Q: Which surface of the target does the binder cover?

A: The target is a DUF3618 domain-containing protein, possibly just one domain of it. The binder, a nanobody, lies across several helices and a connecting loop, where hydrophobic side chains sit among charged ones. Structures and outcomes here are all computed, with no affinity measurements behind them.

Q: Here is the target: MGDSKLNKKGLADLEKNIRQELKKAEAEANKAAGRETTPEAKARVFARVLRSHGVEDVNEAELRRKFSG

And the starting nanobody: QVQLQESGGGLVMTGGSLRLSCAVSGRTSSLLGVAWFRQAPGKEREFVSGMRLAGGSTYSADSVKDRFTISRDKTKNTVYLQMNSLKPEDTAVYYCAAQSGKGRPFSTRSYFYSYWGQGTQVTVSS

Modelled complex:
């Protein structure tokens, strides 16, 4: 009983910490994108900031869609 | 590579139900998860519900978590979205998307999804 419960909680806590670090990286990326004027530049800078935090496999086409409103 | 194809959309009355299907083909072993997104006219694309393919954990947006259920049939490589108690605000084009990438947690952000279907229209009338 206890081992399964502790393992599930430990994994949940680890995943929460990873999501929190990603949220911080996204906040920095949004701030950098805010300094750019075109959707293309916003997407490029956003992705670059995420990659500098070790976040890979970012879909820049979806970022351009998001920034195009 | 990976291909996704949605089906099951249509017109339904408020309070009704629909089941969407997403057929997943290609190199599925590299996928972390599959999710449904939707986009209503004039609105941004938003996360609806998704699941991690390893272990089967599911995630749903608060606005749908009591009404929509995501599930998977591994033998058919198909992911389903069961939509119950539908409301007019659920009207949208629904997209199936797949996330790849090792070492990253399952995400609700569209820009972490590399593969997308063409979408299926769901219209809920009053």
């Amino acid at each position: 009983m206890g081992d399964s419960k502790l393992n599930k909680k430990g994994l949940a806590d680890l995943e929460k910490n990873i999501r929190q670090e990603l949220k911080k990286a996204e906040a920095e990326a949004n701030k950098a994108a805010g300094r750019e004027t075109t959707p293309e530049a916003k997407a490029r800078v956003f992705a670059r900031v995420l990659r500098s935090h070790g976040v890979e496999d970012v879909n820049e086409a979806e970022l351009r869609r998001k920034f195009s409103g | 590579q990976v291909q996704l194809q949605e089906s099951g959309g249509g017109l339904v009355m408020t309070g009704g139900s629909l089941r969407l299907s997403c057929a997943v083909s290609g190199r599925t072993s590299s996928l972390l998860g599959v999710a449904w997104f939707r986009q209503a006219p004039g609105k941004e694309r938003e996360f609806v519900s998704g699941m991690r393919l390893a272990g089967g954990s599911t995630y749903s947006a608060d606005s749908v978590k009591d009404r929509f259920t995501i599930s998977r049939d591994k033998t058919k490589n198909t992911v389903y979205l069961q939509m119950n108690s539908l409301k007019p605000e659920d009207t949208a084009v629904y997209y199936c998307a797949a996330q790849s990438g090792k070492g990253r947690p399952f995400s609700t952000r569209s820009y972490f999804y590399s593969y997308w279907g063409q979408g299926t229209q769901v219209t809920v009338s009053s």

How are residues numbered?

A: Sequentially along each chain, without an antibody scheme. Mutations are always in the binder, as are all residues from 100 upward. Any other residue is the target's unless marked as the binder's.

Q: The first trial is Ser110Arg, in the CDR3 loop, where the serine only grazes the target's Glu62. What happens?

A: The variant is expected to be a much weaker binder than the start. Arg110 forms a salt bridge with Glu62 and lies against Lys66, but Tyr111 loses Lys66 and the binder's Arg45 loses Arg65. The long side chain probably crowds its neighbours.

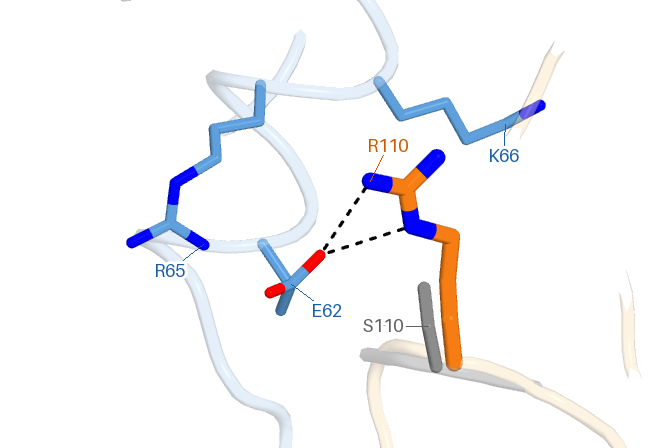
Ser110Arg near Glu62, Arg65 and Lys66, with the old side chain gray, the new one orange and target residues blue. The close-ups each come from a single predicted structure, whose polar contacts are dashed; the text goes by what most predictions agree on, which may be fewer bonds.

Q: What about Gly101Ser, Phe112Asp, Tyr113Met and Ser114Asn together? Phe112 rests on Leu50, Val55 and Val58, and the Tyr113 backbone hydrogen-bonds to Asn59. Gly101 skims Asp57, and Ser114 skims Asn59.

A: A much weaker binder is predicted, with no reliable placement on the target. Putting a charged aspartate on a hydrophobic patch is a plausible cause, though the four mutations cannot be separated.

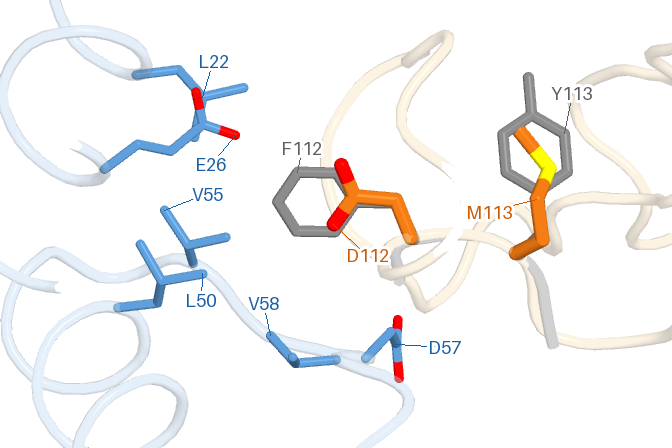
Phe112Asp and Tyr113Met laid onto the earlier design's pose, near Leu50, Val55, Asp57 and Val58.

Q: And Gly101Ser with Phe112Trp, replacing the glycine by Asp57 and the ring on that hydrophobic patch?

A: This pair is also expected to bind much more weakly. Trp112 keeps the same three partners, Ser101 has no stable contact, and Arg104 loses its hydrogen bond to the Glu56 backbone. The larger ring may fit awkwardly, or the serine may alter the loop.

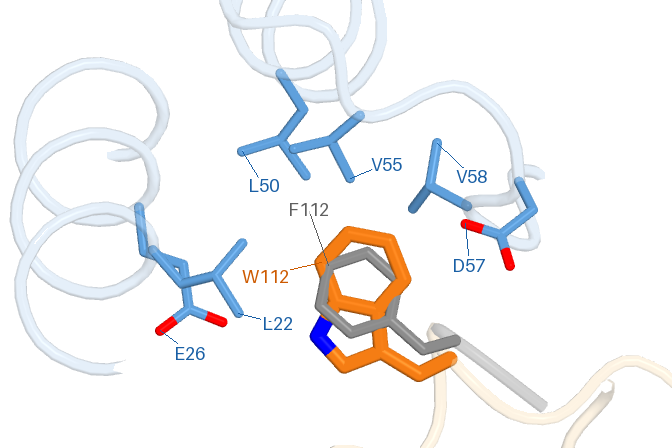
Phe112Trp among Leu22, Glu26, Leu50, Val55 and Val58.

Q: Ser100, also in CDR3, hardly reaches Asp57. How does Ser100Arg fare?

A: It is expected to be a stronger binder and becomes the running best. Arg100 lies against Asp57 and forms a salt bridge with it. Its length and positive charge likely suit an acidic group that serine could not engage.

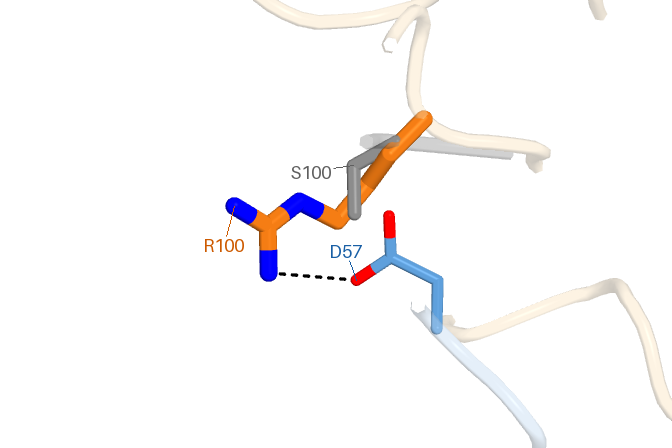
Ser100Arg beside the target's Asp57.

Q: Now come Arg52Glu and Pro105Val. The binder's Arg52, in CDR2, pairs with Glu15 and sits near the like-charged Arg19. Pro105 nestles against Glu15, Ile18 and Arg19.

A: Predicted binding is about the same, so neither is kept. Val105 makes the proline's contacts, while the binder's Glu52 now faces Glu15 with a like charge. The lost salt bridge may matter little, or relief from Arg19 may offset it.

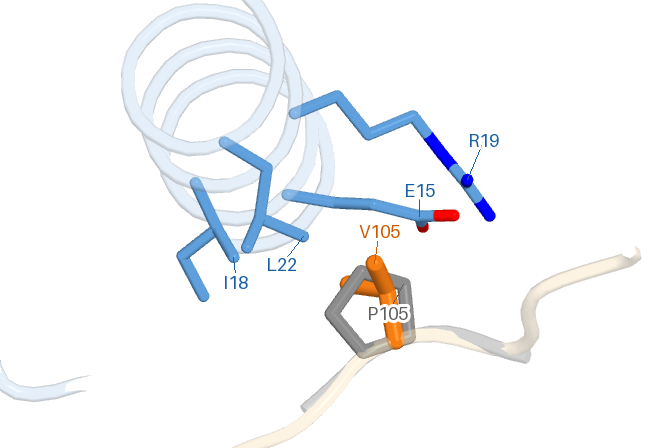
Pro105Val alongside Glu15, Ile18, Arg19 and Leu22.

Q: What of Ser107Leu with Arg109Gln? Ser107 has no lasting target contact, and Arg109 forms a salt bridge with Glu26.

A: The prediction is a stronger binder, and both mutations join Arg100 in the running best. Leu107 settles on Leu22, while Gln109 only brushes Glu26. Elsewhere, the binder's framework Glu44 gains a salt bridge with Lys66, and Ser110 lies closer against Glu62. Covering Leu22 plausibly outweighs the lost charge pair, but neither mutation is tested alone.

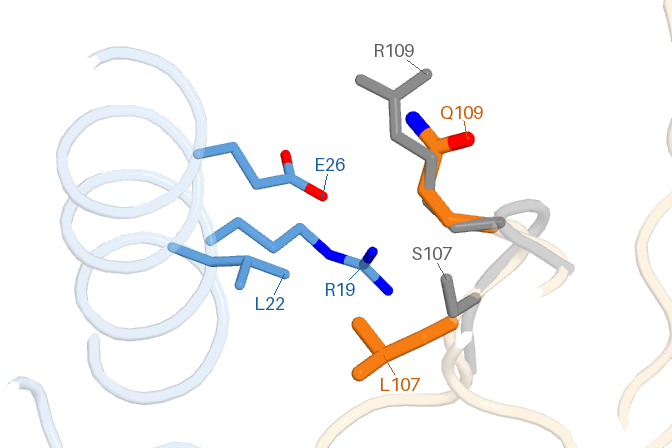
Ser107Leu and Arg109Gln near Arg19, Leu22 and Glu26.

Q: In this running best, Ser110 touches Glu62 and hydrogen-bonds to it. What does Ser110His do?

A: It gives what is expected to be a much weaker binder. His110 keeps the hydrogen bond and reaches Lys66, but Arg100, Arg104 and Pro105 each lose a contact. As with arginine, extra bulk here may shift the rest of the loop.

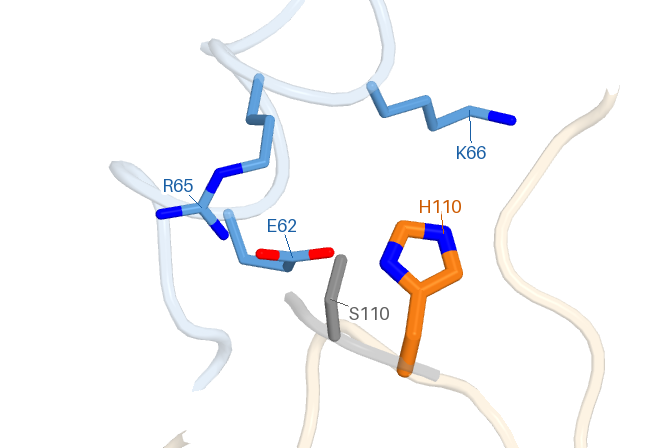
Ser110His next to Glu62, Arg65 and Lys66.

Q: Consider Gly101Tyr, Arg104Asn, Ser110Phe and Tyr113Trp. Gly101 grazes Asp57, while the hydrogen bonds here run from Arg104 to the Glu56 backbone, Ser110 to Glu62, and the Tyr113 backbone to Asn59.

A: Modelled binding is much weaker, and the nanobody docks differently. Tyr101 takes over Leu22, Leu50 and Val55 and bonds to Glu26, while Trp113 moves to Leu11, Leu14 and Glu15. Asn104 barely meets Glu62, and Phe110 has no steady partner. Three larger aromatic side chains probably cannot all fit the original arrangement.

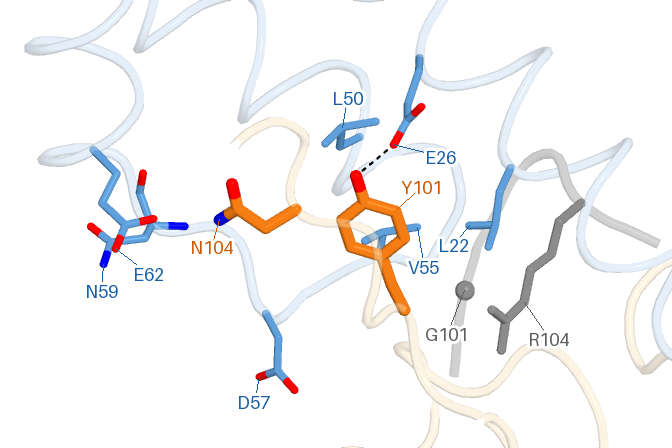
Gly101Tyr and Arg104Asn, with the old binder laid onto the new pose, near Leu22, Glu26, Leu50, Val55 and Glu62.

Q: Ser114 makes only glancing contact with Asp57 and Asn59. What follows from Ser114Asn alone?

A: A weaker binder is expected. Asn114 gains a hydrogen bond to Asp57, but Phe112 comes away from Leu50. The polar gain at the edge may not repay the lost hydrophobic contact.

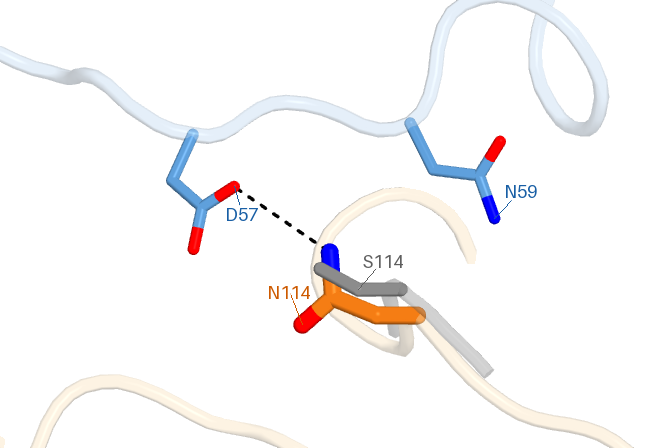
Ser114Asn beside Asp57 and Asn59.

Q: Phe106 hydrogen-bonds to Arg19 through its backbone. How about Phe106Ile?

A: Expected binding hardly changes, and the running best stands. Ile106 keeps the bond, while a few contacts come and go elsewhere. A main-chain bond needs no particular side chain, which likely explains the tolerance.

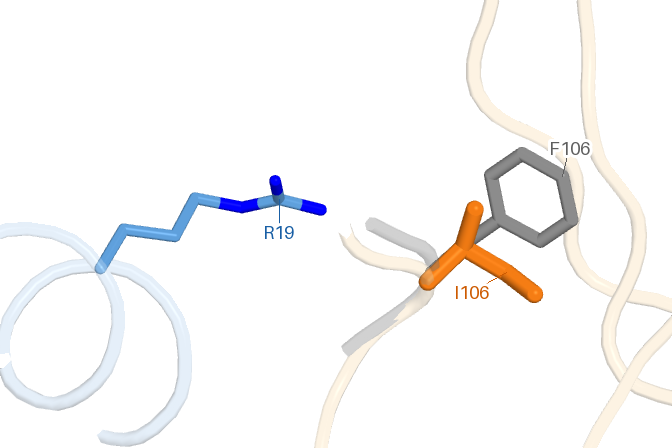
Phe106Ile next to the target's Arg19.

Q: Another trial pairs Pro105Val with Phe112Tyr. The proline touches Glu15, Ile18 and Arg19, and the phenylalanine now covers Leu22, Leu50 and Val55.

A: The result is an about equally strong predicted binder, and it is not adopted. Val105 again matches the proline's contacts. Tyr112 holds Leu50 and Val55 and hydrogen-bonds to Glu26, but no longer covers Leu22, and Arg104 loses its bond to Glu56. Gains and losses may cancel.

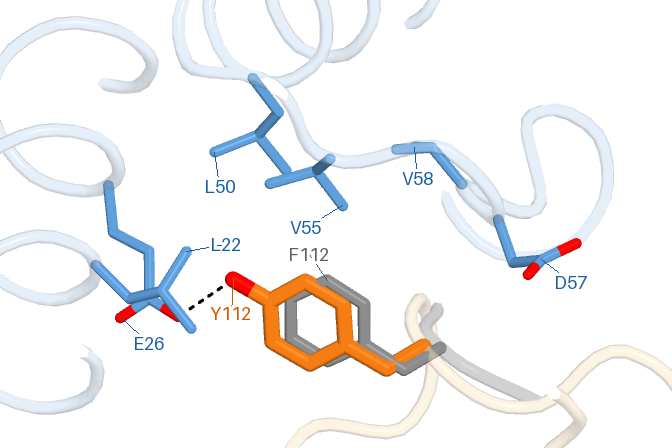
Phe112Tyr among Leu22, Glu26, Leu50, Val55 and Val58.

Q: And Phe106Met, at the residue whose backbone meets Arg19?

A: It is expected to be neither a stronger nor a weaker binder, so the phenylalanine stays. Met106 preserves the backbone bond, again suggesting that the ring contributes little.

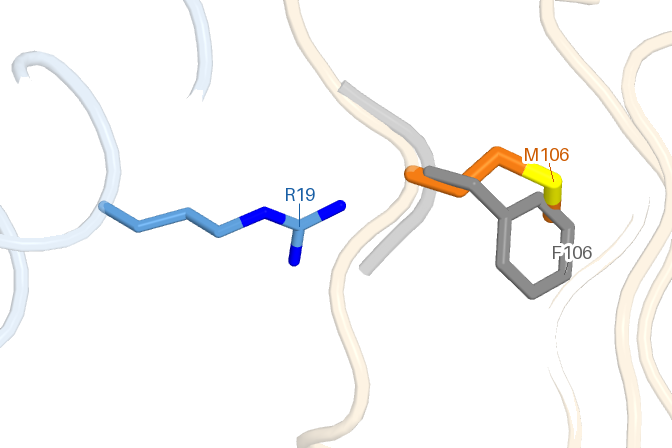
Phe106Met beside the target's Arg19.

Q: Tyr111 lies against Phe46, Leu50, Leu63 and Lys66, hydrogen-bonds to Glu26, and pairs backbone to backbone with Asn59. What does Tyr111Arg bring?

A: The model gives a much weaker binder in a different pose. Arg111 forms a salt bridge with Glu21 and makes none of the tyrosine's contacts. The largely hydrophobic pocket probably cannot accommodate a charged group in place of the ring.

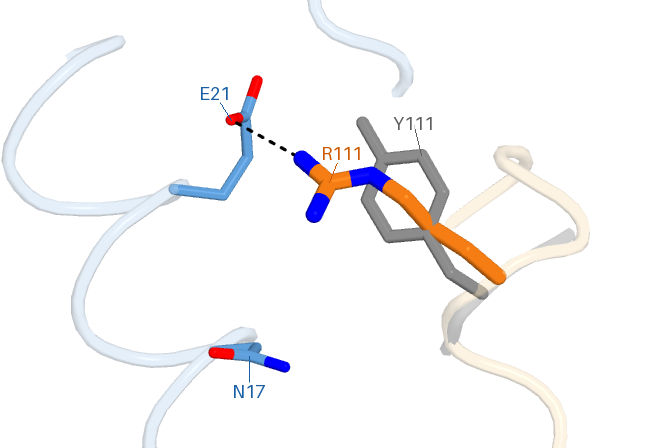
Tyr111Arg, with the old binder laid onto the new pose, near Asn17 and Glu21.

Q: Take Gly101Phe, Pro105Gly, Phe112Leu and Tyr113Gly together. These replace the glycine by Asp57, the proline on Glu15, Ile18 and Arg19, the ring on Leu22, Leu50 and Val55, and the tyrosine whose backbone meets Asn59.

A: That combination is expected to be a much weaker binder, and no dependable pose emerges. Two new glycines could loosen the loop while leucine covers less of the patch, but no single mutation can be blamed.

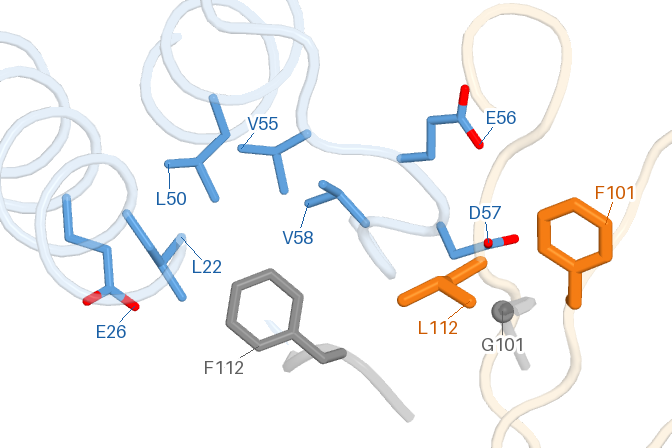
Phe112Leu and Gly101Phe laid onto the earlier design's pose, near Leu22, Leu50, Val55 and Asp57.

Q: What about Tyr111Phe with Ser114Asn? The tyrosine fills its pocket and bonds to Glu26, while the serine skims Asp57 and Asn59.

A: The prediction is for weaker binding. Phe111 stays in the pocket and keeps the backbone pairing with Asn59, but has no hydroxyl for Glu26. Asn114 makes little contact, Phe112 loses Leu50, and the framework's Trp116 loses Glu62. Since Ser114Asn alone also lowers predicted binding, the missing hydroxyl need not be responsible.

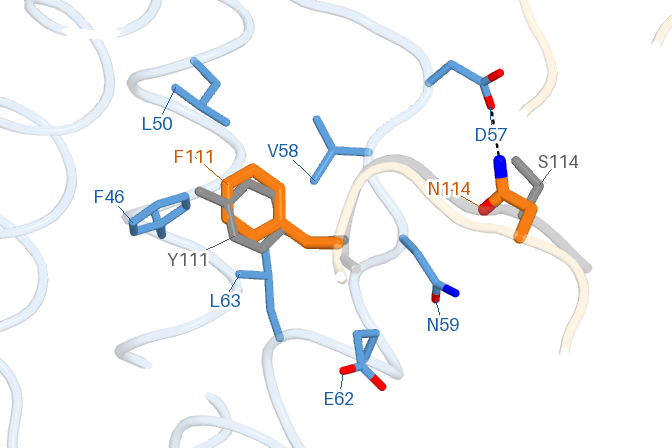
Tyr111Phe and Ser114Asn near Phe46, Leu50, Asp57, Asn59 and Leu63.

Q: How do Gly101Ala and Ser110Thr fare, with the glycine grazing Asp57 and the serine bonded to Glu62?

A: Together they are expected to make a much weaker binder. Ala101 has no stable contact, Thr110 loses the hydrogen bond, and the binder's Arg45 slips off Arg65, although Ser114 gains a bond to Asp57. Even threonine's branch may be awkward at 110, but the alanine could share the blame.

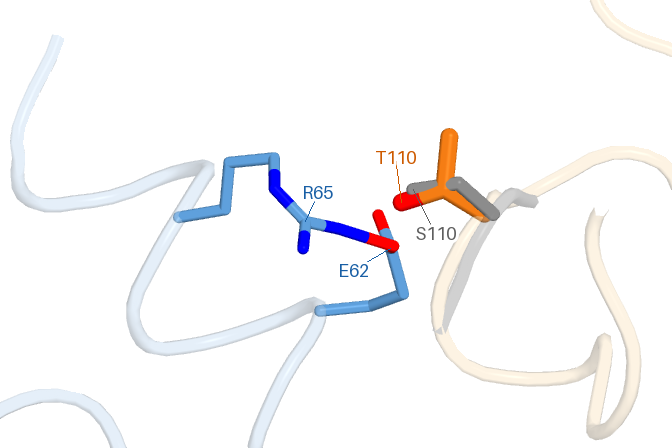
Ser110Thr near Glu62 and Arg65.

Q: Now Pro105Leu, Phe106Leu, Ser110Ala and Tyr111Phe. Pro105 touches Glu15, Ile18 and Arg19, and the Phe106 backbone bonds to Arg19. Ser110 bonds to Glu62, and Tyr111 to Glu26 from its pocket.

A: A weaker binder is the expectation. Both leucines keep the old contacts and Phe111 remains in the pocket, but the hydrogen bonds to Glu62 and Glu26 vanish with the two hydroxyls. Phe112 also loses Leu50, and Arg104 loses Glu56. These losses may add up, though their shares are unknown.

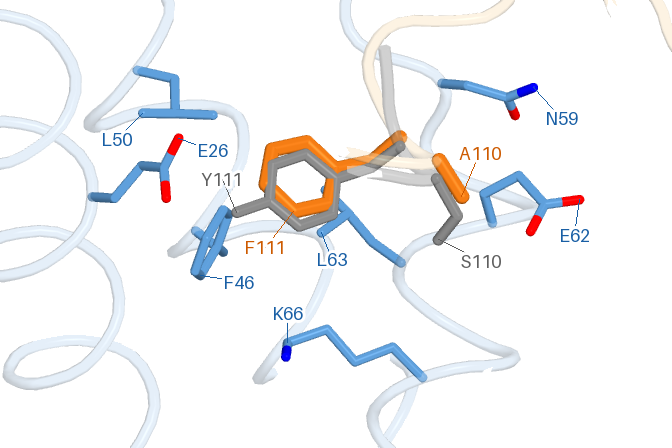
Tyr111Phe and Ser110Ala near Glu26, Phe46, Leu50, Glu62 and Leu63.

Q: What comes of Gly101Lys, Lys102Ser, Phe106Ile and Phe112Tyr? Gly101 grazes Asp57, Lys102 has no steady partner, the Phe106 backbone bonds to Arg19, and Phe112 covers Leu22, Leu50 and Val55.

A: This variant is expected to be a stronger binder, and all four mutations enter the running best. Tyr112 keeps those three contacts and hydrogen-bonds to Glu26, while Tyr111 gives up its own bond there. Ile106 keeps the backbone bond, and Lys101 and Ser102 only brush Asp57. Arg104 switches from the Glu56 backbone to that of Gly54 and touches Val55, and the binder's Tyr59 meets Arg19. Ile106 and Tyr112 each appear in earlier trials with no predicted gain, so the benefit may come from the combination, or from the changes at 101 and 102 resettling the loop.

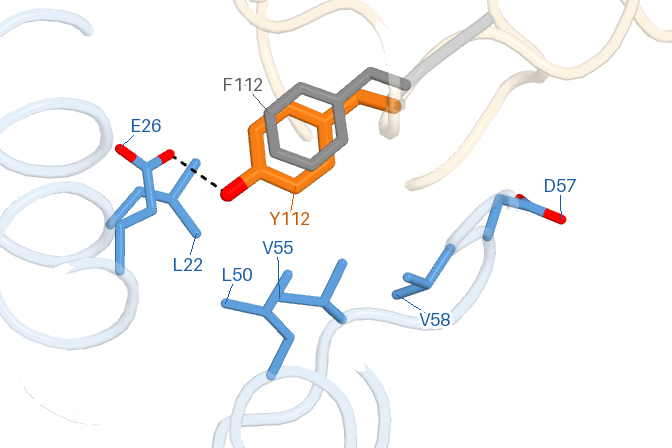
Phe112Tyr amid Leu22, Glu26, Leu50, Val55 and Val58.

Q: Which design is best overall?

A: That last one, which is expected to be a much stronger binder than the start and has a confidently modelled interface. It carries Ser100Arg, Gly101Lys, Lys102Ser, Phe106Ile, Ser107Leu, Arg109Gln and Phe112Tyr.

Its sequence is: QVQLQESGGGLVMTGGSLRLSCAVSGRTSSLLGVAWFRQAPGKEREFVSGMRLAGGSTYSADSVKDRFTISRDKTKNTVYLQMNSLKPEDTAVYYCAAQRKSGRPILTQSYYYSYWGQGTQVTVSS

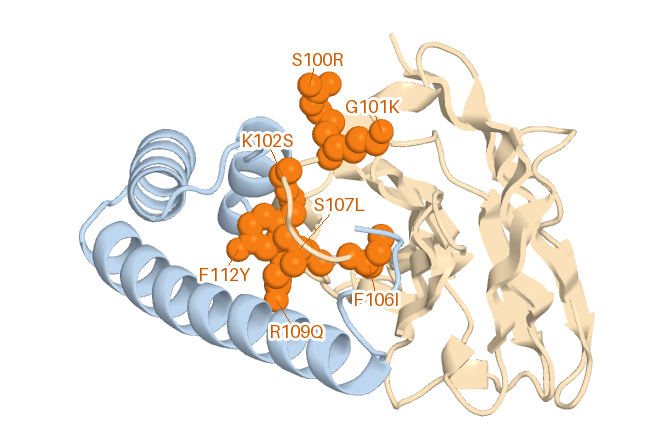
The final complex, with the target pale blue, the binder pale orange and side chains that differ from the start as orange spheres.

Q: So what does this target want from a binder?

A: The predictions favor a CDR3 with two aromatic rings at its centre. Tyr111 fills the pocket of Phe46, Leu50 and Leu63, while tyrosine or phenylalanine at 112 covers Leu22, Leu50 and Val55, with tyrosine also reaching Glu26. Leucine at 107 extends the hydrophobic cover over Leu22. Around this core they favor arginine at 100 for Asp57 and a small serine at 110 for Glu62. The backbones of 111 and 113 hold Asn59, and the binder's framework Glu44 and Arg45 pair with Lys66 and Glu62.

There is latitude at 105, where valine can stand in for proline, and at 106, which accepts several hydrophobic side chains. The predictions argue against bulk at 110, arginine at 111 and asparagine at 114. Aspartate, leucine and tryptophan at 112 also look unfavorable, though each appears only alongside other mutations. Above all, avoid gaining a salt bridge or hydrogen bond at the cost of unseating the two rings.